Interviewer: The target is the receiver domain of a putative signal transduction response regulator from Nitrososphaeria: MRLDSVLSDQTKNTSSNNNQNRLMIVDDETDLLFVYKKALELTGMEIFTFDSPDLAFKEFIENSEKYSLLLTDMRMPSMNGYELINKVKAIRPEIKIILISAYNITQDEINRNLDPTSKIDGLICKPIGLERLREIINECLIMNN

The starting binder is an antibody Fv: VH: QVQLQESGAELVRPGASVKLSCKASGYNFTNSYTNWVKQRPGQGLEWIGNIYPKNGNTNYNQKFKDKATLTVDKSSNTAYIQLSSPTSEDSAVYYCTRGGAVLQYWGQGTTLTVSA VL: DIQLTQSPALMSASPGEKVTMTCSASSSVNSMYWYQQKPRSSPKPWIYLTDYLGSGVPARFSGSGSGTSYSLTISSMEAEDAATYYCQQGDIYTSTFGGGTKLELK

This is the structural model for those sequences.
């Protein structure tokens, strides 16, 4: 695969999907948000980070059609990742979801905490390498089209 | 700009099948649920069902499963609702919407009149 | 199917008055959505997930509730708030609406 071809494909995908080219990242640890944002800027997506799940959801209501993926930490004050996923999926059931956790989450825990219509597309246990995280996100976004 | 443009008003005789359309723009139609909602004159709203254009899967309100058929044409970003054997009870405004649980974007509505 | 009952069906309020309308579900639901509809117009999403205001909705509006009992409140009525308000619950598999509360300016 030639580098020019890859860059051209990424640019075309970003250009053709401008209405759904935003990634929302939610994690109450501000230093992690900065690291994630820097690592993911290379995907060509607009990266919007939030340390408050309430503020993230208010942004989502206003711009739901522009987001293609939500990357959320599981444990957060006020609203955990499950609650945020359920809220976001109520507006855009089609959005891709990656849930990040400090431990391996079982399917039973998912069934207890996510609405039946709130499927997740990726489940990541911390720590995760930034290159691997970028690969997972790219794979998820490409499969949407 | 998310837009849902519905077809014009229809007047049909009882029993004559009718098909209403909804053309979408400003968002990824193929990867978004389209819903249909009925509102009779001076009355409330009834959810009819939805369709996911990517795979054609539908969910119907049980009340409408033998009345309404939802389809799409992905190449034209158009959703359709076909009403079988219309009666005066089917005279209403029909809305198409984009949304999941919440119906976030609405078309302008198509008035269907089934003449007695 | 979950039935939603809105009360009152019709109410009036003068400018500045506090307005509260209710929506009761026949069984417990996770959250409630509210829509505003004016004559000859499509419904507009007004309140998301019980208590999140939609885009452009004035701060005088609020939503609350849980289980089977939900409400929409206007802290201080304004003329532009005259409309019919519908509650709604559901997901991609099923959706139901209340019968509506028509709010008139007195």

Where do they meet?

Designer: On a surface of helices and loops. VL CDR-L2 lies against the target's Phe57, Ile61 and Lys87, while VH CDR-H3 hydrogen-bonds to the backbone of its Ala90 and VH CDR-H1 covers its Pro93 and Glu94. Binder residues carry VH or VL, and the rest are the target's. Numbering runs sequentially along each chain. Every structure here is modelled, and each effect on binding is a computed judgment of the interface, not a measurement.

Interviewer: What does VL Tyr52→Asn do?

Designer: Predicted affinity falls, so the starting design remains the reference, our best so far. This CDR-L2 tyrosine hydrogen-bonds to Asp54 and rests against Phe57, Ile61 and Lys87. Asparagine only grazes Phe57 and Lys87, and is probably too short to span the patch. A new contact between VH Tyr27 and Glu65 does not compensate.

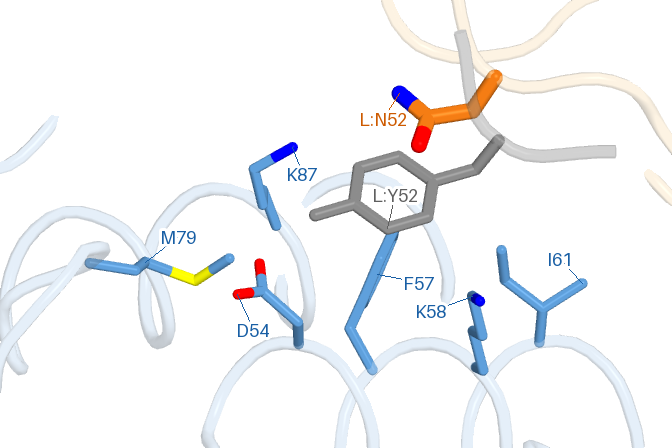
VL Tyr52→Asn, with the old side chain gray, the new one orange, and target residues including Asp54, Phe57, Ile61 and Lys87 blue. The close-ups each come from a single predicted structure, whose polar contacts are dashed; the text goes by what most predictions agree on, which may be fewer bonds.

Interviewer: And VH Tyr33→Ala?

Designer: The modelled interface deteriorates sharply. In the reference, this CDR-H1 residue lies against Pro93 and Glu94, with a backbone hydrogen bond to the latter. With alanine, the binder cannot be reliably placed. Aromatic rings pack well on proline, so losing the ring may remove an anchor.

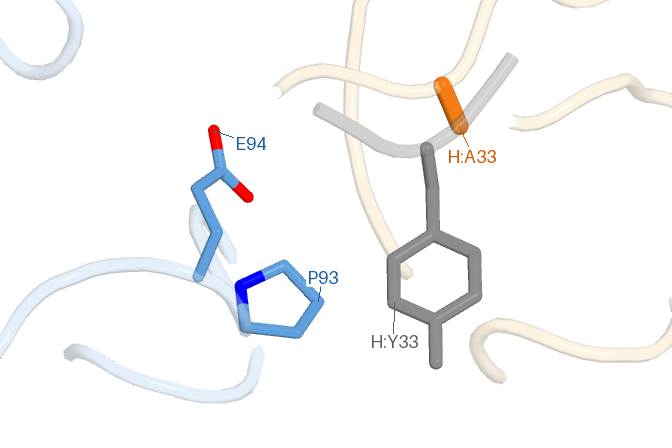
VH Tyr33→Ala beside the target's Pro93 and Glu94.

Interviewer: How does VH Lys54→Arg + VL Met32→Ile fare?

Designer: It outperforms in silico and becomes the reference. VH position 54, in CDR-H2, goes from brushing Asn144 to brushing Asn145, and VL position 32, in CDR-L1, has no lasting target contact either way. Elsewhere, Glu65 gains a salt bridge with VH Arg98 and packing from VH Tyr27, but loses its hydrogen bond with VH Tyr105. The benefit may be indirect, and neither edit can be credited alone.

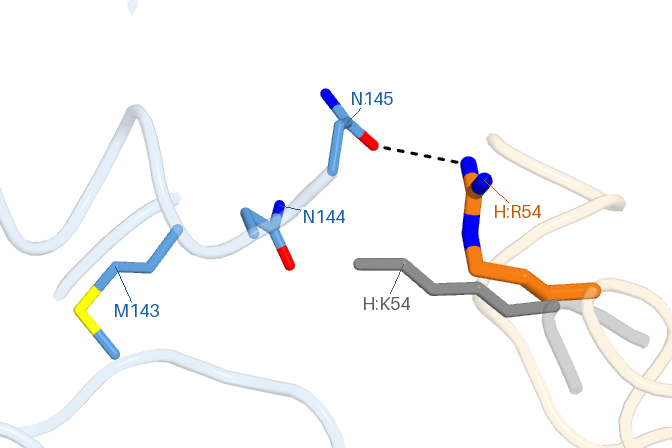
VH Lys54→Arg near the target's Met143, Asn144 and Asn145.

Interviewer: What about VH Gly100→Asp + VL Tyr52→Asn?

Designer: Predicted affinity is far lower, and no dependable complex emerges. In the reference, VH Gly100 in CDR-H3 bonds backbone to backbone with Ile91, where a charged side chain may fit poorly. The VL edit again removes the ring spanning Asp54, Phe57 and their neighbours. It was unfavorable alone, but on an earlier reference, so each edit's share is uncertain. Neither is kept.

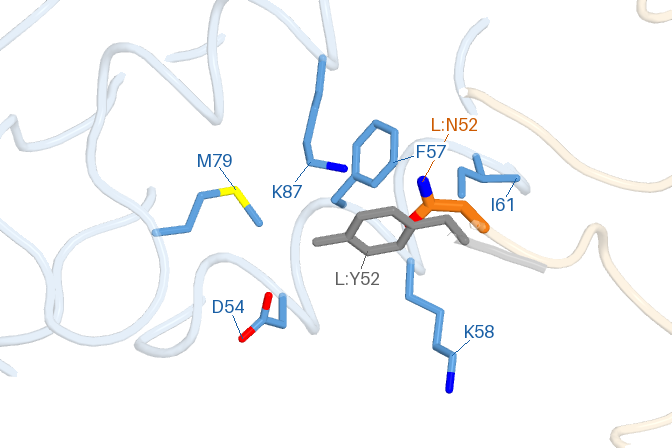
VL Tyr52→Asn with the target's Asp54, Phe57, Lys58, Ile61 and Lys87.

Interviewer: What happens with VH Asn31→Arg + VH Gln104→Arg?

Designer: Predicted affinity decreases steeply, and the reference stands. At VH position 104, in CDR-H3, arginine preserves the hydrogen bonds to Ser64 and the Ile61 backbone, while VH position 31, in CDR-H1, still only skims the target. The losses lie elsewhere: VH Gly100 with Ile91, VL Tyr52's bond to Asp54, and VH Tyr27 with Glu65. Although VL Asp91 gains contact with Thr117, the added bulk or charge may shift the binder unfavorably.

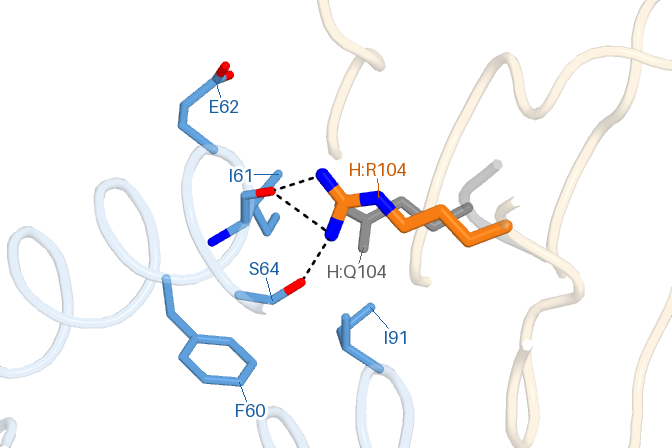
VH Gln104→Arg with the target's Ile61, Ser64 and nearby residues.

Interviewer: And VH Ser32→Gly + VH Pro53→Ala?

Designer: The modelled interface improves, making this the reference. VH position 32, in CDR-H1, had faint contact with Glu65 and Glu94 and retains only the latter. VH position 53, in CDR-H2, makes no steady contact before or after. VH Val102 and VL Leu49 now settle against Ala90, while VH Tyr33 releases Glu94. Both edits allow more backbone freedom, which might let the loops reseat.

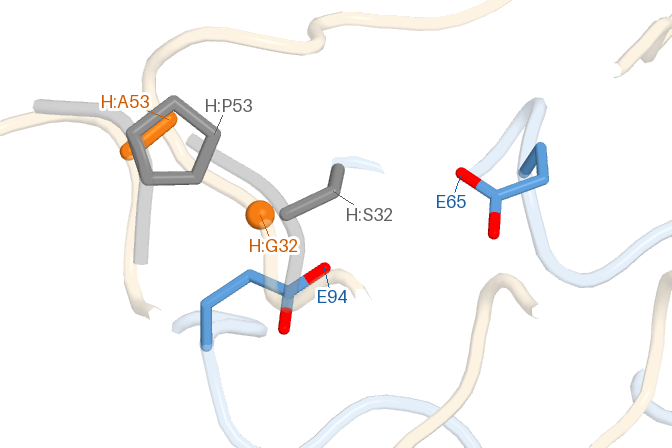
VH Ser32→Gly + VH Pro53→Ala with the target's Glu65 and Glu94.

Interviewer: What comes of VH Asn31→His + VL Gly54→Thr?

Designer: The variant underperforms badly in silico and is dropped. Histidine grazes Glu94, as asparagine did, and also Asn144. In CDR-L2, threonine loses glycine's light touch on Ile61. The newly gained Ala90 packing disappears, along with VL Tyr52's bond to Asp54. A branched residue replacing glycine could distort that loop, though either edit may be responsible.

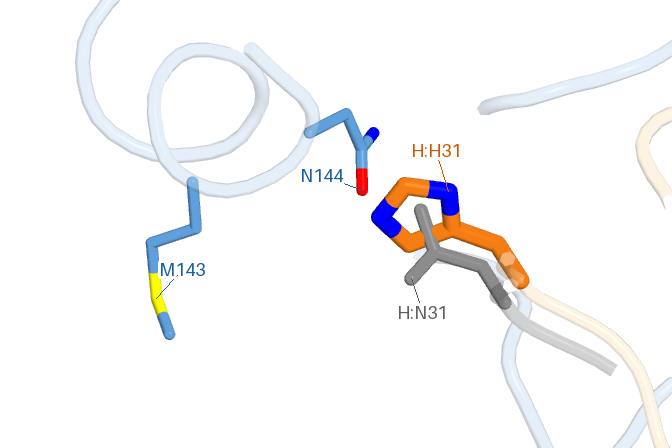
VH Asn31→His near the target's Met143 and Asn144.

Interviewer: How about VL Leu49→Val?

Designer: Predicted affinity rises, and the edit joins the reference. This CDR-L2 residue keeps its packing against Phe57 and Lys87 but gives up Ala90. The contacts alone do not explain the gain. Perhaps a smaller hydrophobic side chain fits more comfortably here.

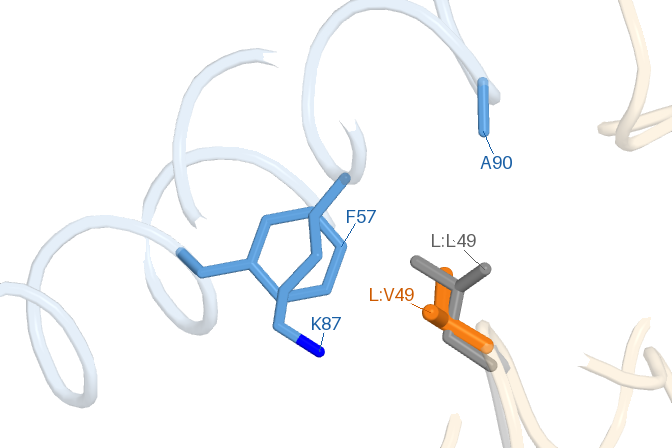
VL Leu49→Val with the target's Phe57, Lys87 and Ala90.

Interviewer: And VL Tyr52→Ile?

Designer: Predicted affinity is lower, so tyrosine stays. Isoleucine holds Phe57 but loses the Asp54 hydrogen bond and the packing against Asp54, Lys58, Ile61 and Lys87. VL Ser55 also loses its bond to Glu62, although VH Tyr33 regains its backbone bond to Glu94. Together with the asparagine result, this suggests that neither polarity nor hydrophobicity is enough without tyrosine's reach.

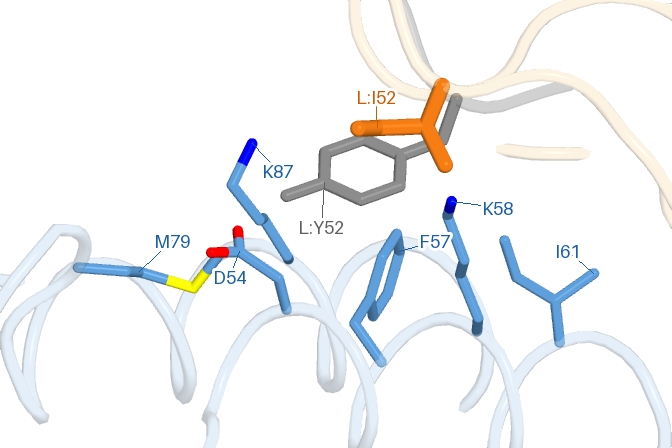
VL Tyr52→Ile with the target's Asp54, Phe57, Lys58, Ile61 and Lys87.

Interviewer: What does VL Tyr93→Phe do?

Designer: Predicted affinity is essentially unchanged, and the edit is not adopted. Either ring in this CDR-L3 position rests on Thr117, so the hydroxyl appears dispensable. VH Arg54 loses its packing against Asn144 at no evident cost.

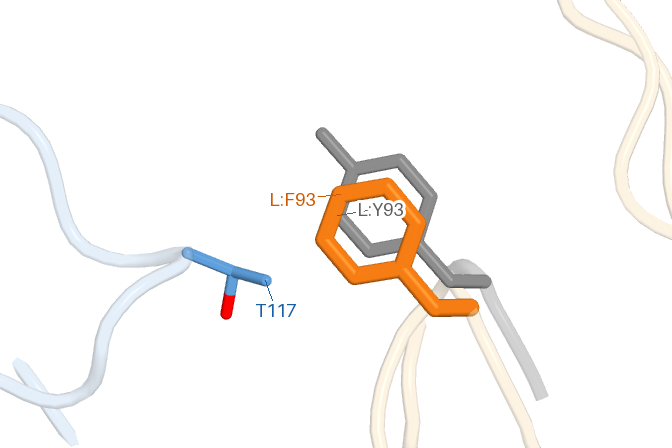
VL Tyr93→Phe beside the target's Thr117.

Interviewer: What about VH Tyr52→Phe + VH Arg54→Asn?

Designer: It performs about the same in silico, so the reference holds. In CDR-H2, the tyrosine brushed Glu94 and Asn145, and phenylalanine brushes only Asn145. Asparagine gives up arginine's contact with Asn144. These contacts near the target's C-terminus seem to contribute little.

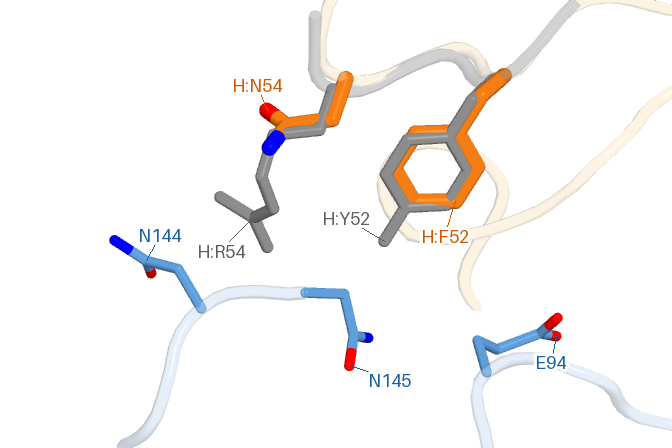
VH Tyr52→Phe + VH Arg54→Asn with the target's Glu94, Asn144 and Asn145.

Interviewer: How does VH Gln104→Asn + VL Asn30→Arg fare?

Designer: Predicted affinity stays roughly level, and neither edit is carried forward. The shorter VH side chain keeps its bond to Ser64 but loses the Ile61 backbone. In CDR-L1, arginine replaces a hydrogen bond to Asp115 with packing and a salt bridge. Elsewhere, VH Tyr33 recovers its Glu94 bond and VH Arg54 leaves Asn144. Gains and losses may cancel, or each may be small.

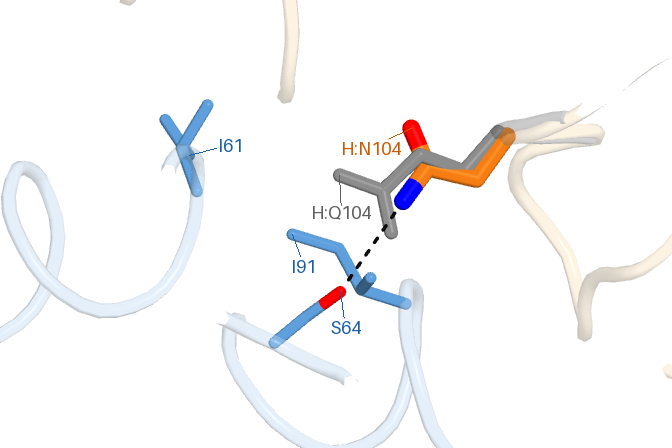
VH Gln104→Asn with the target's Ile61, Ser64 and Ile91.

Interviewer: And VH Arg98→Ser?

Designer: The modelled interface is about as good, leaving the reference in place. This CDR-H3 arginine forms salt bridges with Glu65 and Glu94 but sits near the positive Arg92. Serine loses the bridges and scarcely reaches Arg92, while new hydrogen bonds link VH Gln104 to Arg92 and VH Tyr105 to Glu65. Those bonds and the reduced repulsion may offset the loss.

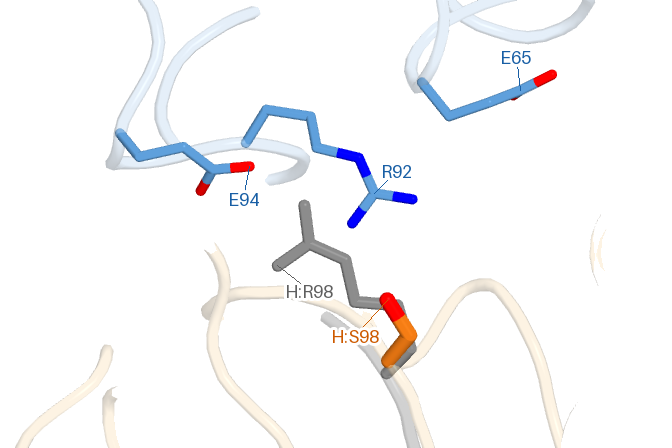
VH Arg98→Ser with the target's Glu65, Arg92 and Glu94.

Interviewer: What happens with VH Gly99→Arg + VL Ser55→Thr?

Designer: Predicted affinity falls greatly, and both edits are discarded. Before, VH Gly99 in CDR-H3 lightly touched Ile91, and VL Ser55 in CDR-L2 hydrogen-bonded to Glu62. The variant has no trustworthy placement from which to read contacts. Arginine might crowd CDR-H3, but its effect cannot be separated from threonine's.

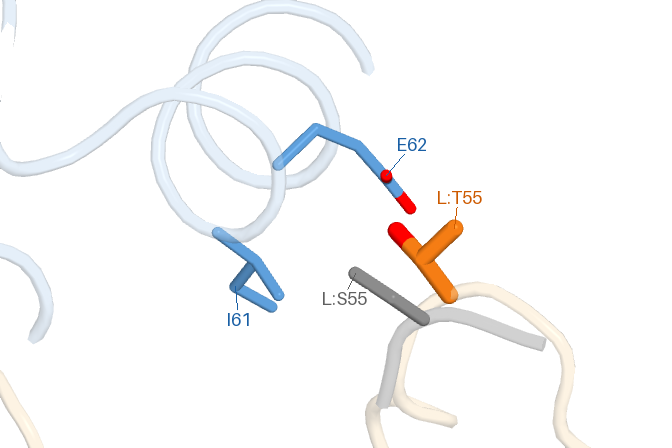
VL Ser55→Thr near the target's Ile61 and Glu62, with the variant overlaid on the reference pose.

Interviewer: Which design is best overall?

Designer: The one carrying VH Ser32→Gly + VH Pro53→Ala + VH Lys54→Arg + VL Met32→Ile + VL Leu49→Val. Its predicted affinity is far higher than the starting design's, and its interface is confidently modelled: VH: QVQLQESGAELVRPGASVKLSCKASGYNFTNGYTNWVKQRPGQGLEWIGNIYARNGNTNYNQKFKDKATLTVDKSSNTAYIQLSSPTSEDSAVYYCTRGGAVLQYWGQGTTLTVSA VL: DIQLTQSPALMSASPGEKVTMTCSASSSVNSIYWYQQKPRSSPKPWIYVTDYLGSGVPARFSGSGSGTSYSLTISSMEAEDAATYYCQQGDIYTSTFGGGTKLELK

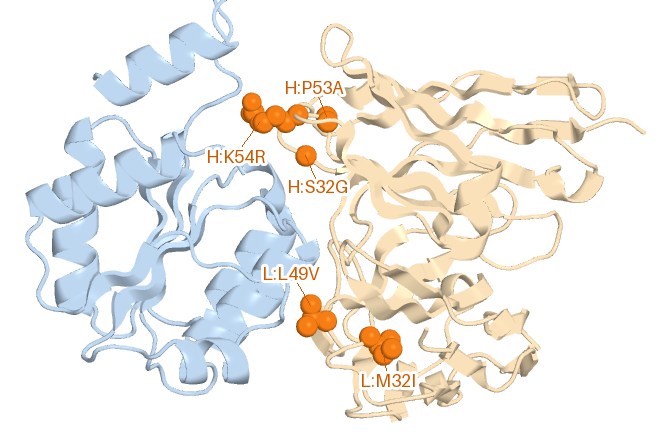
The whole final complex, with the target pale blue, the binder pale orange, and side chains that differ from the start as orange spheres.

Interviewer: So what does this target want from a binder?

Designer: The predictions favor tyrosine at VL position 52, covering Phe57, Ile61 and Lys87 while bonding to Asp54, with a compact valine nearby at VL position 49. They also favor keeping VH Tyr33 against Pro93, and the backbone of VH residues 100 to 102 paired with Ala90 and Ile91. There is more latitude at VL position 93, where phenylalanine serves, at VH positions 52 and 54, and at VH position 98, whose salt bridges appear replaceable.

They argue against shrinking VL Tyr52 or VH Tyr33. More tentatively, since these edits came only in pairs, they also argue against enlarging VH Asn31, placing arginine at VH position 104 or threonine at VL position 55, or putting larger residues in place of VH Gly99, VH Gly100 or VL Gly54.